# A nanobody against a Rhodospirillales head decoration protein

The surface covered by this nanobody, on a head decoration protein from Rhodospirillales, comprised a loop near the target's amino terminus, a short strand and a neighbouring nonpolar patch.

Target sequence: MLDVQTYDPNELFTGSFPRHTQPMTIAAGQTLAALSVLGRETDTGALKLSDAGAADGSETPVAILLAATDTTGGAAQAPVYLAGCFNPELLVFGPGHDAATVKAAFLGTPMFLRAPL

Starting nanobody: QVQLQESGGGLVQPGGSLRLSCAASGTSSLLLYMGWYRQAPGKERELVASITDDGNTTYAESVEGRFTISRDNVKNTLYLQMNSLKPEDTAMYYCRDEIRDSWGQGTQVTVSS

Folding the sequences together gives this model.
Amino acid sequence: MLDVQTYDPNELFTGSFPRHTQPMTIAAGQTLAALSVLGRETDTGALKLSDAGAADGSETPVAILLAATDTTGGAAQAPVYLAGCFNPELLVFGPGHDAATVKAAFLGTPMFLRAPL
Amino acid sequence: QVQLQESGGGLVQPGGSLRLSCAASGTSSLLLYMGWYRQAPGKERELVASITDDGNTTYAESVEGRFTISRDNVKNTLYLQMNSLKPEDTAMYYCRDEIRDSWGQGTQVTVSS
Repeated sequence: MLDVQTYDPNELFTGSFPRHTQPMTIAAGQTLAALSVLGRETDTGALKLSDAGAADGSETPVAILLAATDTTGGAAQAPVYLAGCFNPELLVFGPGHDAATVKAAFLGTPMFLRAPL
Repeated sequence: QVQLQESGGGLVQPGGSLRLSCAASGTSSLLLYMGWYRQAPGKERELVASITDDGNTTYAESVEGRFTISRDNVKNTLYLQMNSLKPEDTAMYYCRDEIRDSWGQGTQVTVSS
């Protein structure tokens, strides 16, 4: 197993809902595994690992990171999923989040979680 | 295991063009996020361009407007069209599967008069 925190793309999607990716700013100081569940800082628009205990807006999950990303050297652009149907067993959750809390946060958005059959 | 093989490099004069190809084989698996990187002698490998499966692209500032990344999902092939080449574009060019962290063996591009 590589230290890069990779996943098998064939296991990621559990439904046919169309995917949408977008490059977005990842906040400085992050060390993020692939498929980290991200929230958005209200003041800056930057994304970081969603911590349910945060108070800067990033406590609310909004996106899923495509590949491992390290911003300890400064904020950087990285592609994220903003739409799709994903296998929650592969996701990397921040503190206070799990499949149930993230699924609830995604209600009303084009982001869906569905366990594999 | 995905296997990546680059081709299309060569010697070209400044202002010229080349088209690099990266053929993926060994699996029919999804290629969700692919990139072209380059490494000049004595320098670190740097990202040149990337593309996601839904077609979202990024480019290094030094190549934007001159290079175009594209993909052919039927042939399972990644391309880099390089126009208006400059001597500083001289490097070994690699394709990478960003998800599987797999690299090709590279193809040399040399831009000199």

Residues are numbered sequentially along each chain, without an antibody numbering scheme. Initially, the binder's CDR1 lay against target Pro9, Asn10 and Phe13 in the loop, and Leu66, Ala67 and Pro79 in the patch. CDR2 met target Arg19, His20 and Thr21, while CDR3 reached Tyr7 and Pro9. All structures and binding outcomes described here were computed rather than measured.

Each design was made from the running best and compared with it.

## 1. Y33R

The Y33R variant was predicted to bind far less tightly than the starting nanobody. Tyr33 of CDR1 had rested against target Leu66, Ala67 and Pro79, and with arginine no reliable complex emerged. A charged, flexible side chain was probably a poor substitute for an aromatic ring on this nonpolar patch.

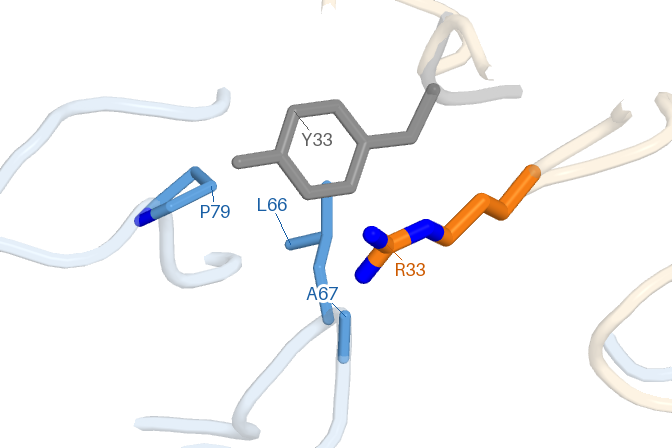
Y33R beside target Leu66, Ala67 and Pro79, with the old side chain gray, the new one orange and target residues blue. In every panel, a dashed line is a polar contact in that particular model; the text follows the consensus of the predictions, so the two can differ.

## 2. D54W/N56E/R100K

Following D54W/N56E/R100K, predicted binding was greatly reduced. In CDR2, Asp54 had hydrogen-bonded to the side chain and backbone of target Thr21, and Asn56 to its backbone. Arg100 of CDR3 had lain against target Pro9. The variant could not be placed with confidence, perhaps because bulky tryptophan disrupted the polar pairing, although no edit could be blamed individually.

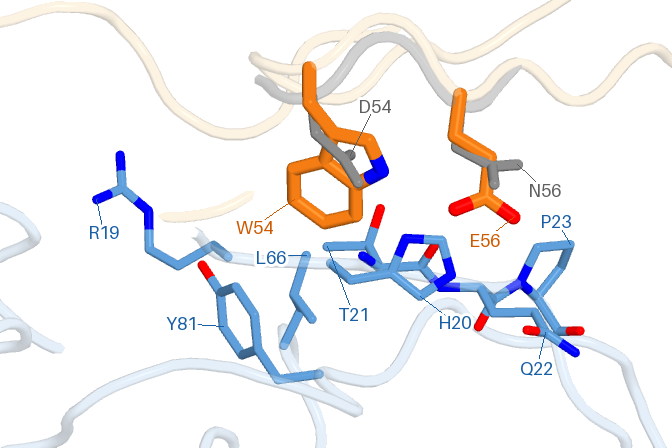
D54W/N56E laid onto the earlier design's pose, near target Arg19, His20, Thr21 and Pro23.

## 3. D53G

Once D53G was made, the binder was expected to grip the target far more loosely. Asp53 of CDR2 had formed a salt bridge with target Arg19, and the glycine variant had no dependable binding position. Losing the charge pair was the likely cause, though glycine may also have loosened the loop.

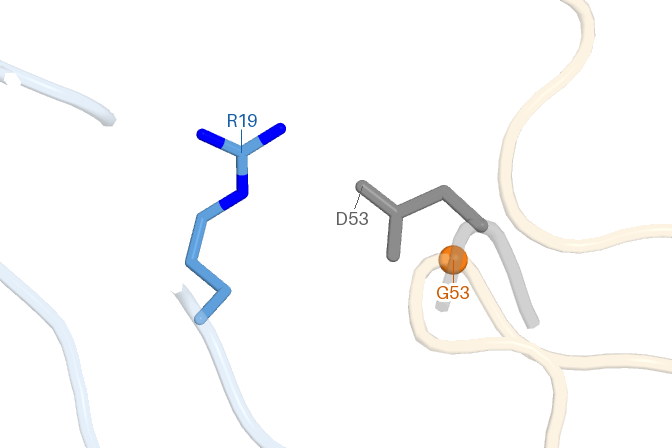
D53G laid onto the earlier design's pose, beside target Arg19.

## 4. D54H/R100L/D101M

With D54H/R100L/D101M, computed affinity slipped sharply. The edits replaced Asp54 at target His20 and Thr21, and two CDR3 residues: Arg100 at target Pro9, and Asp101, which only grazed target Val4. No convincing complex formed. Loss of the Asp54 hydrogen bonds was plausibly involved, but the edits were not separated.

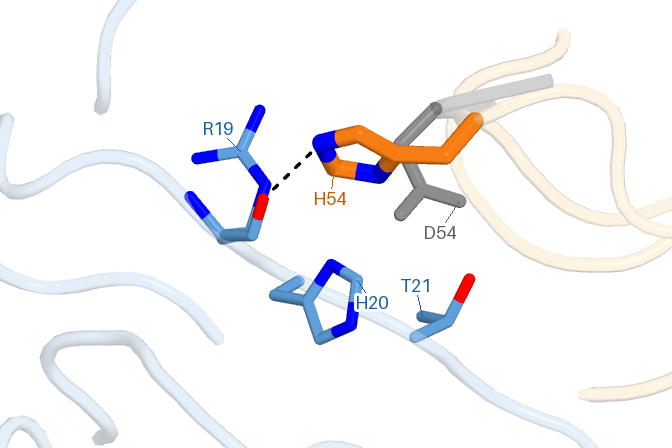
D54H beside target Arg19, His20 and Thr21.

## 5. L30M/T52S

For predicted binding, L30M/T52S was beneficial. In CDR1, Met30 kept the contact with target Phe13 but lacked those Leu30 had made with Pro9 and, through a backbone hydrogen bond, Asn10. In CDR2, Ser52 retained a hydroxyl and the hydrogen bond to target Thr21, while losing contact with Leu66. These losses did not explain the gain. Both edits were carried forward.

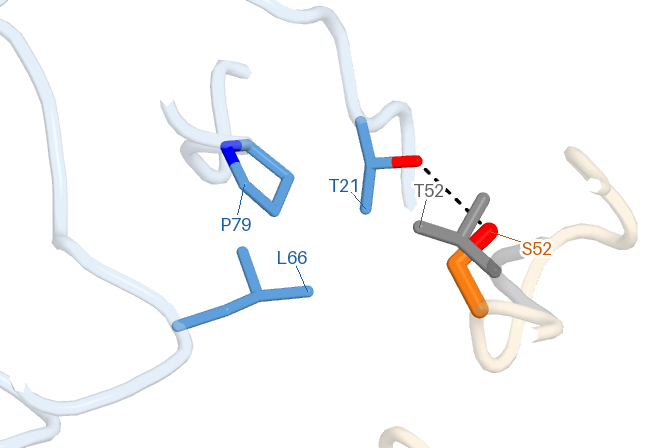
T52S among target Thr21, Leu66 and Pro79.

## 6. L32Y

The L32Y variant was predicted to bind more tightly than the running best. Leu32 of CDR1 had nestled against target Leu12 and Phe13. Tyrosine preserved those contacts and added hydrogen bonds to target Glu11 and the backbone of Leu12. A ring bearing a hydroxyl apparently suited a loop offering both nonpolar surface and polar partners. The edit was kept.

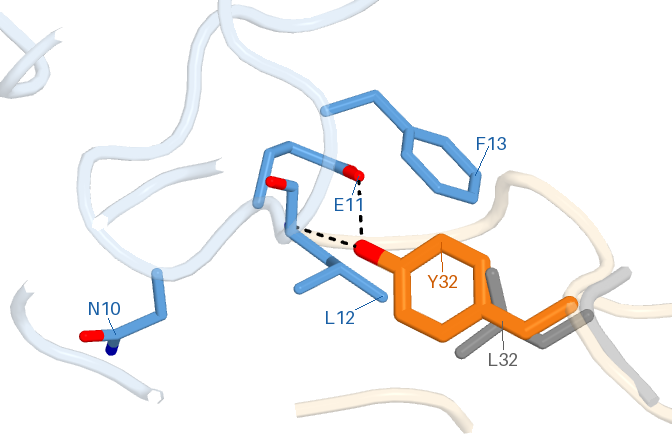
L32Y at target Asn10, Glu11, Leu12 and Phe13.

## 7. T27S/D54T/I99Y

Following T27S/D54T/I99Y, modelled binding was much reduced, and the binder's placement became uncertain. Thr27 of CDR1 had only brushed target Asp8, whereas Asp54 had been bonded to target Thr21. Ile99 of CDR3 had by then settled against target Leu35, Leu66 and Tyr81. Tyrosine may have crowded that site, or threonine may have failed to replace the Asp54 carboxylate.

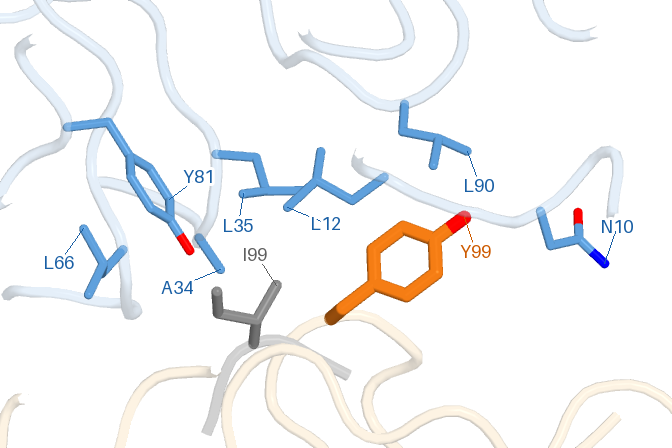
I99Y among target residues including Leu12, Leu35, Leu66 and Tyr81.

## 8. M30I/S52T/N56V

Once M30I/S52T/N56V was made, the binder was expected to grip more tightly. Restored Thr52 kept the hydrogen bond to target Thr21 and regained contact with Leu66, presumably through its methyl group. Ile30 gave up target Phe13 and merely skimmed Glu11. Val56 lost asparagine's hydrogen bonds to target Thr21 and lay lightly against Thr21 and Pro23. The contacts did not establish which edit helped, and all three were carried forward.

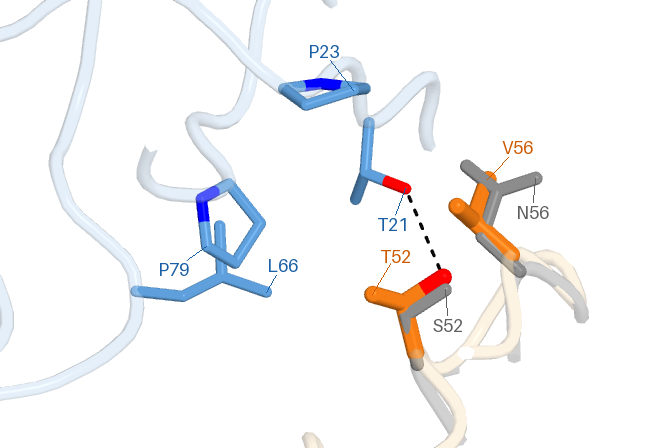
S52T/N56V near target Thr21, Pro23, Leu66 and Pro79.

## 9. R100Q

With R100Q, predicted affinity fell steeply. Arg100 had made only marginal contact with target Glu11, and glutamine made no persistent contact. Elsewhere, the binder's Ser28 lost its hydrogen bond to Glu11, and Ile99 parted from target Tyr81. Arginine may have supported the binding loops or attracted the acidic target loop from a distance.

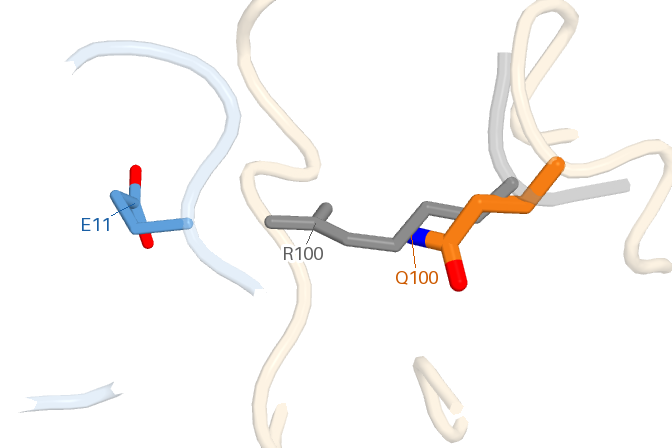
R100Q near target Glu11.

## 10. S28G/Y33S/T52S

For computed binding, S28G/Y33S/T52S was strongly detrimental, leaving no trustworthy complex. The edits removed the Ser28 hydroxyl that had bonded to target Glu11, the Tyr33 ring over target Leu66, Ala67 and Pro79, and the Thr52 methyl group near Leu66. Since Ser52 had been tolerated earlier and Y33R alone had been damaging, loss of the ring was the leading suspect.

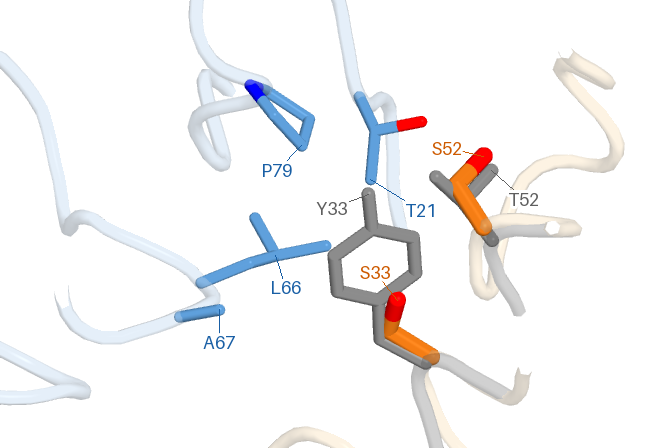
Y33S/T52S laid onto the earlier design's pose, beside target Thr21, Leu66, Ala67 and Pro79.

## 11. T27M/S28Y/D53L

The T27M/S28Y/D53L variant was predicted to bind far less tightly than the running best, and it found no reliable position. Thr27 had been peripheral, near target Asp8, and Ser28 had bonded to target Glu11. Asp53 had sat among target Phe13, Arg19 and Tyr81, with a salt bridge to Arg19 and a hydrogen bond to Tyr81. Leucine could supply neither, which echoed D53G, although the CDR1 edits may have contributed.

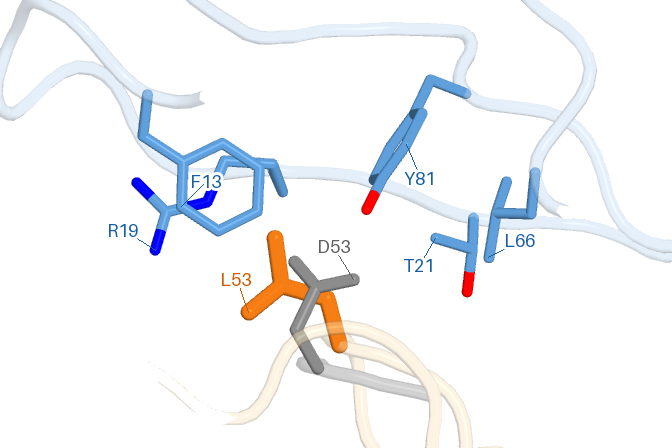
D53L laid onto the earlier design's pose, among target residues including Phe13, Arg19 and Tyr81.

## 12. I30F/Y32L/V56N

Following I30F/Y32L/V56N, predicted binding was greatly reduced. Phe30, like isoleucine, scarcely reached target Glu11. Leu32 remained against target Leu12 and Phe13 but lacked tyrosine's hydrogen bonds. The binder also lost the Ser28 bond to target Glu11 and the Ile99 contact with target Tyr81. Asn56 recovered hydrogen bonds to target Thr21, which evidently did not offset the other changes.

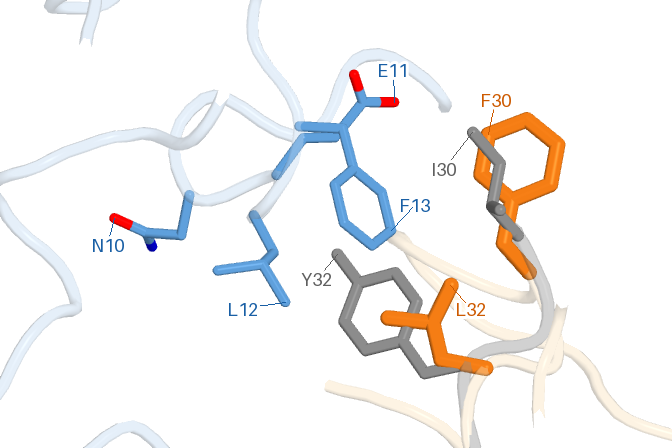
Y32L/I30F at target Asn10, Glu11, Leu12 and Phe13.

## 13. Y32M

Once Y32M was made, the binder was expected to grip more loosely. Methionine still lay against target Leu12 and Phe13, but the hydrogen bonds to Glu11 and the Leu12 backbone disappeared. As with leucine, nonpolar contact alone seemed to offer less than tyrosine did.

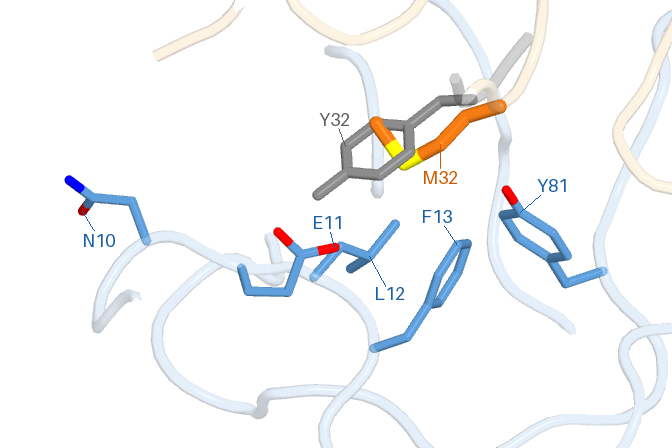
Y32M near target Asn10, Glu11, Leu12, Phe13 and Tyr81.

## 14. V56L

With V56L, computed affinity was roughly preserved. Valine had only skirted target Thr21 and Pro23, whereas the longer leucine rested against Gln22 and Pro23. The fuller contact brought no clear advantage, suggesting some latitude at this position. Val56 was retained.

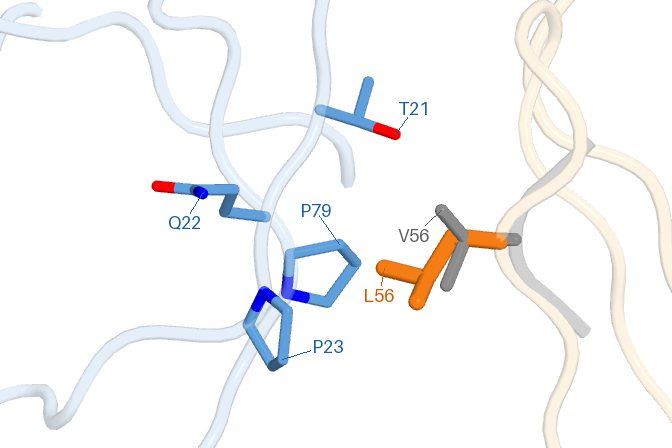
V56L beside target Thr21, Gln22, Pro23 and Pro79.

## 15. D54Y

For predicted binding, D54Y was severely detrimental. Asp54 had fitted against target Arg19, His20 and Thr21, hydrogen-bonding to the Thr21 side chain and backbone. With tyrosine, no credible complex was obtained. This isolated edit suggested a need for the compact carboxylate, consistent with the earlier designs carrying tryptophan, histidine or threonine here.

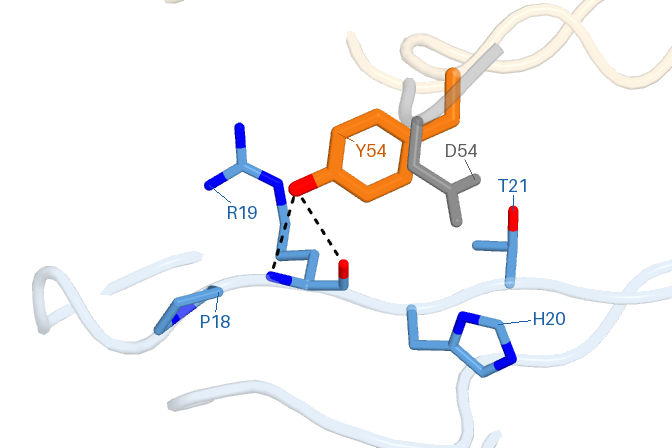
D54Y beside target Pro18, Arg19, His20 and Thr21.

## 16. Y32S/E98S

The Y32S/E98S variant was predicted to bind about as tightly as the running best. Ser32 lost tyrosine's contacts with target Glu11 and Leu12, keeping only Phe13. In CDR3, Ser98 grazed target Ala67 as glutamate had. Meanwhile, the binder's Asp54 gained a hydrogen bond to target His20, and Ile99 and Arg100 moved against target Leu12. These gains may have compensated for the missing tyrosine, though neither edit was tested alone. The pair was not adopted.

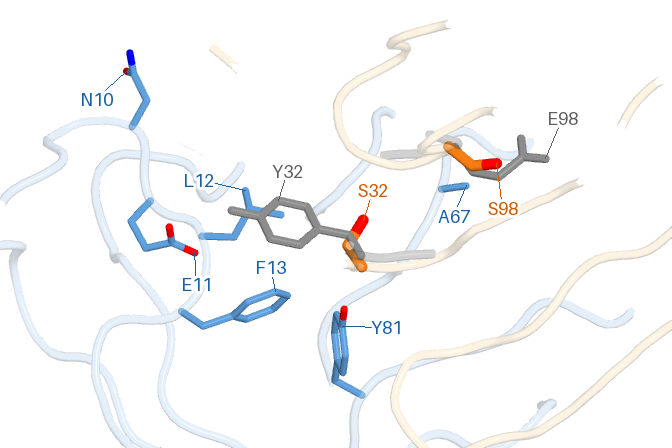
Y32S/E98S near target residues including Glu11, Leu12, Phe13 and Ala67.

## The best design

Design 8 was the best overall, differing from the start by L30I/L32Y/N56V. It was predicted to bind far better than the starting nanobody, with a confidently modelled interface.

Final nanobody: QVQLQESGGGLVQPGGSLRLSCAASGTSSILYYMGWYRQAPGKERELVASITDDGVTTYAESVEGRFTISRDNVKNTLYLQMNSLKPEDTAMYYCRDEIRDSWGQGTQVTVSS

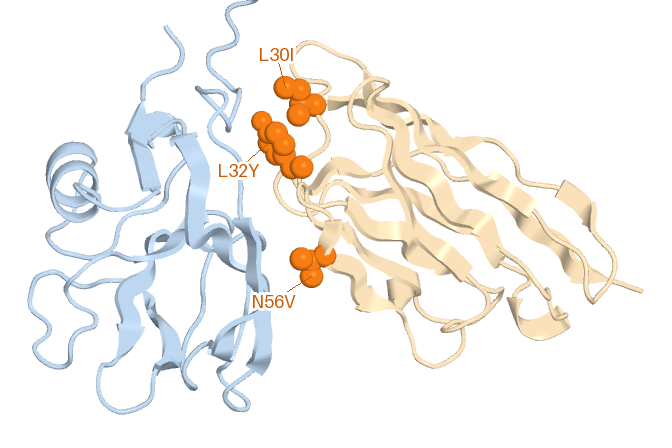
The final complex, with the target pale blue, the binder pale orange and side chains that differ from the start as orange spheres.

## What this target wants from a binder

The predictions favored aspartates at binder positions 53 and 54, the first pairing with target Arg19 and Tyr81, the second hydrogen-bonding to Thr21. Beside them, position 52 accepted either small hydroxyl side chain, serine or threonine. Aromatic Tyr33 was favored over target Leu66, Ala67 and Pro79.

At the target's Glu11 to Phe13 loop, the predictions preferred Tyr32 to leucine or methionine, although serine sufficed alongside E98S. They also favored Arg100, despite its slight direct contact. Ser28 at target Glu11 and aliphatic Ile99 against target Leu35, Leu66 and Tyr81 completed the interface, but neither was edited alone. Position 56 accepted valine or leucine, and position 30 showed no separable preference.

The changes to avoid, on these predictions, were replacing either aspartate, removing the Tyr33 ring, exchanging Arg100 for glutamine, and reducing Tyr32 to a purely nonpolar side chain.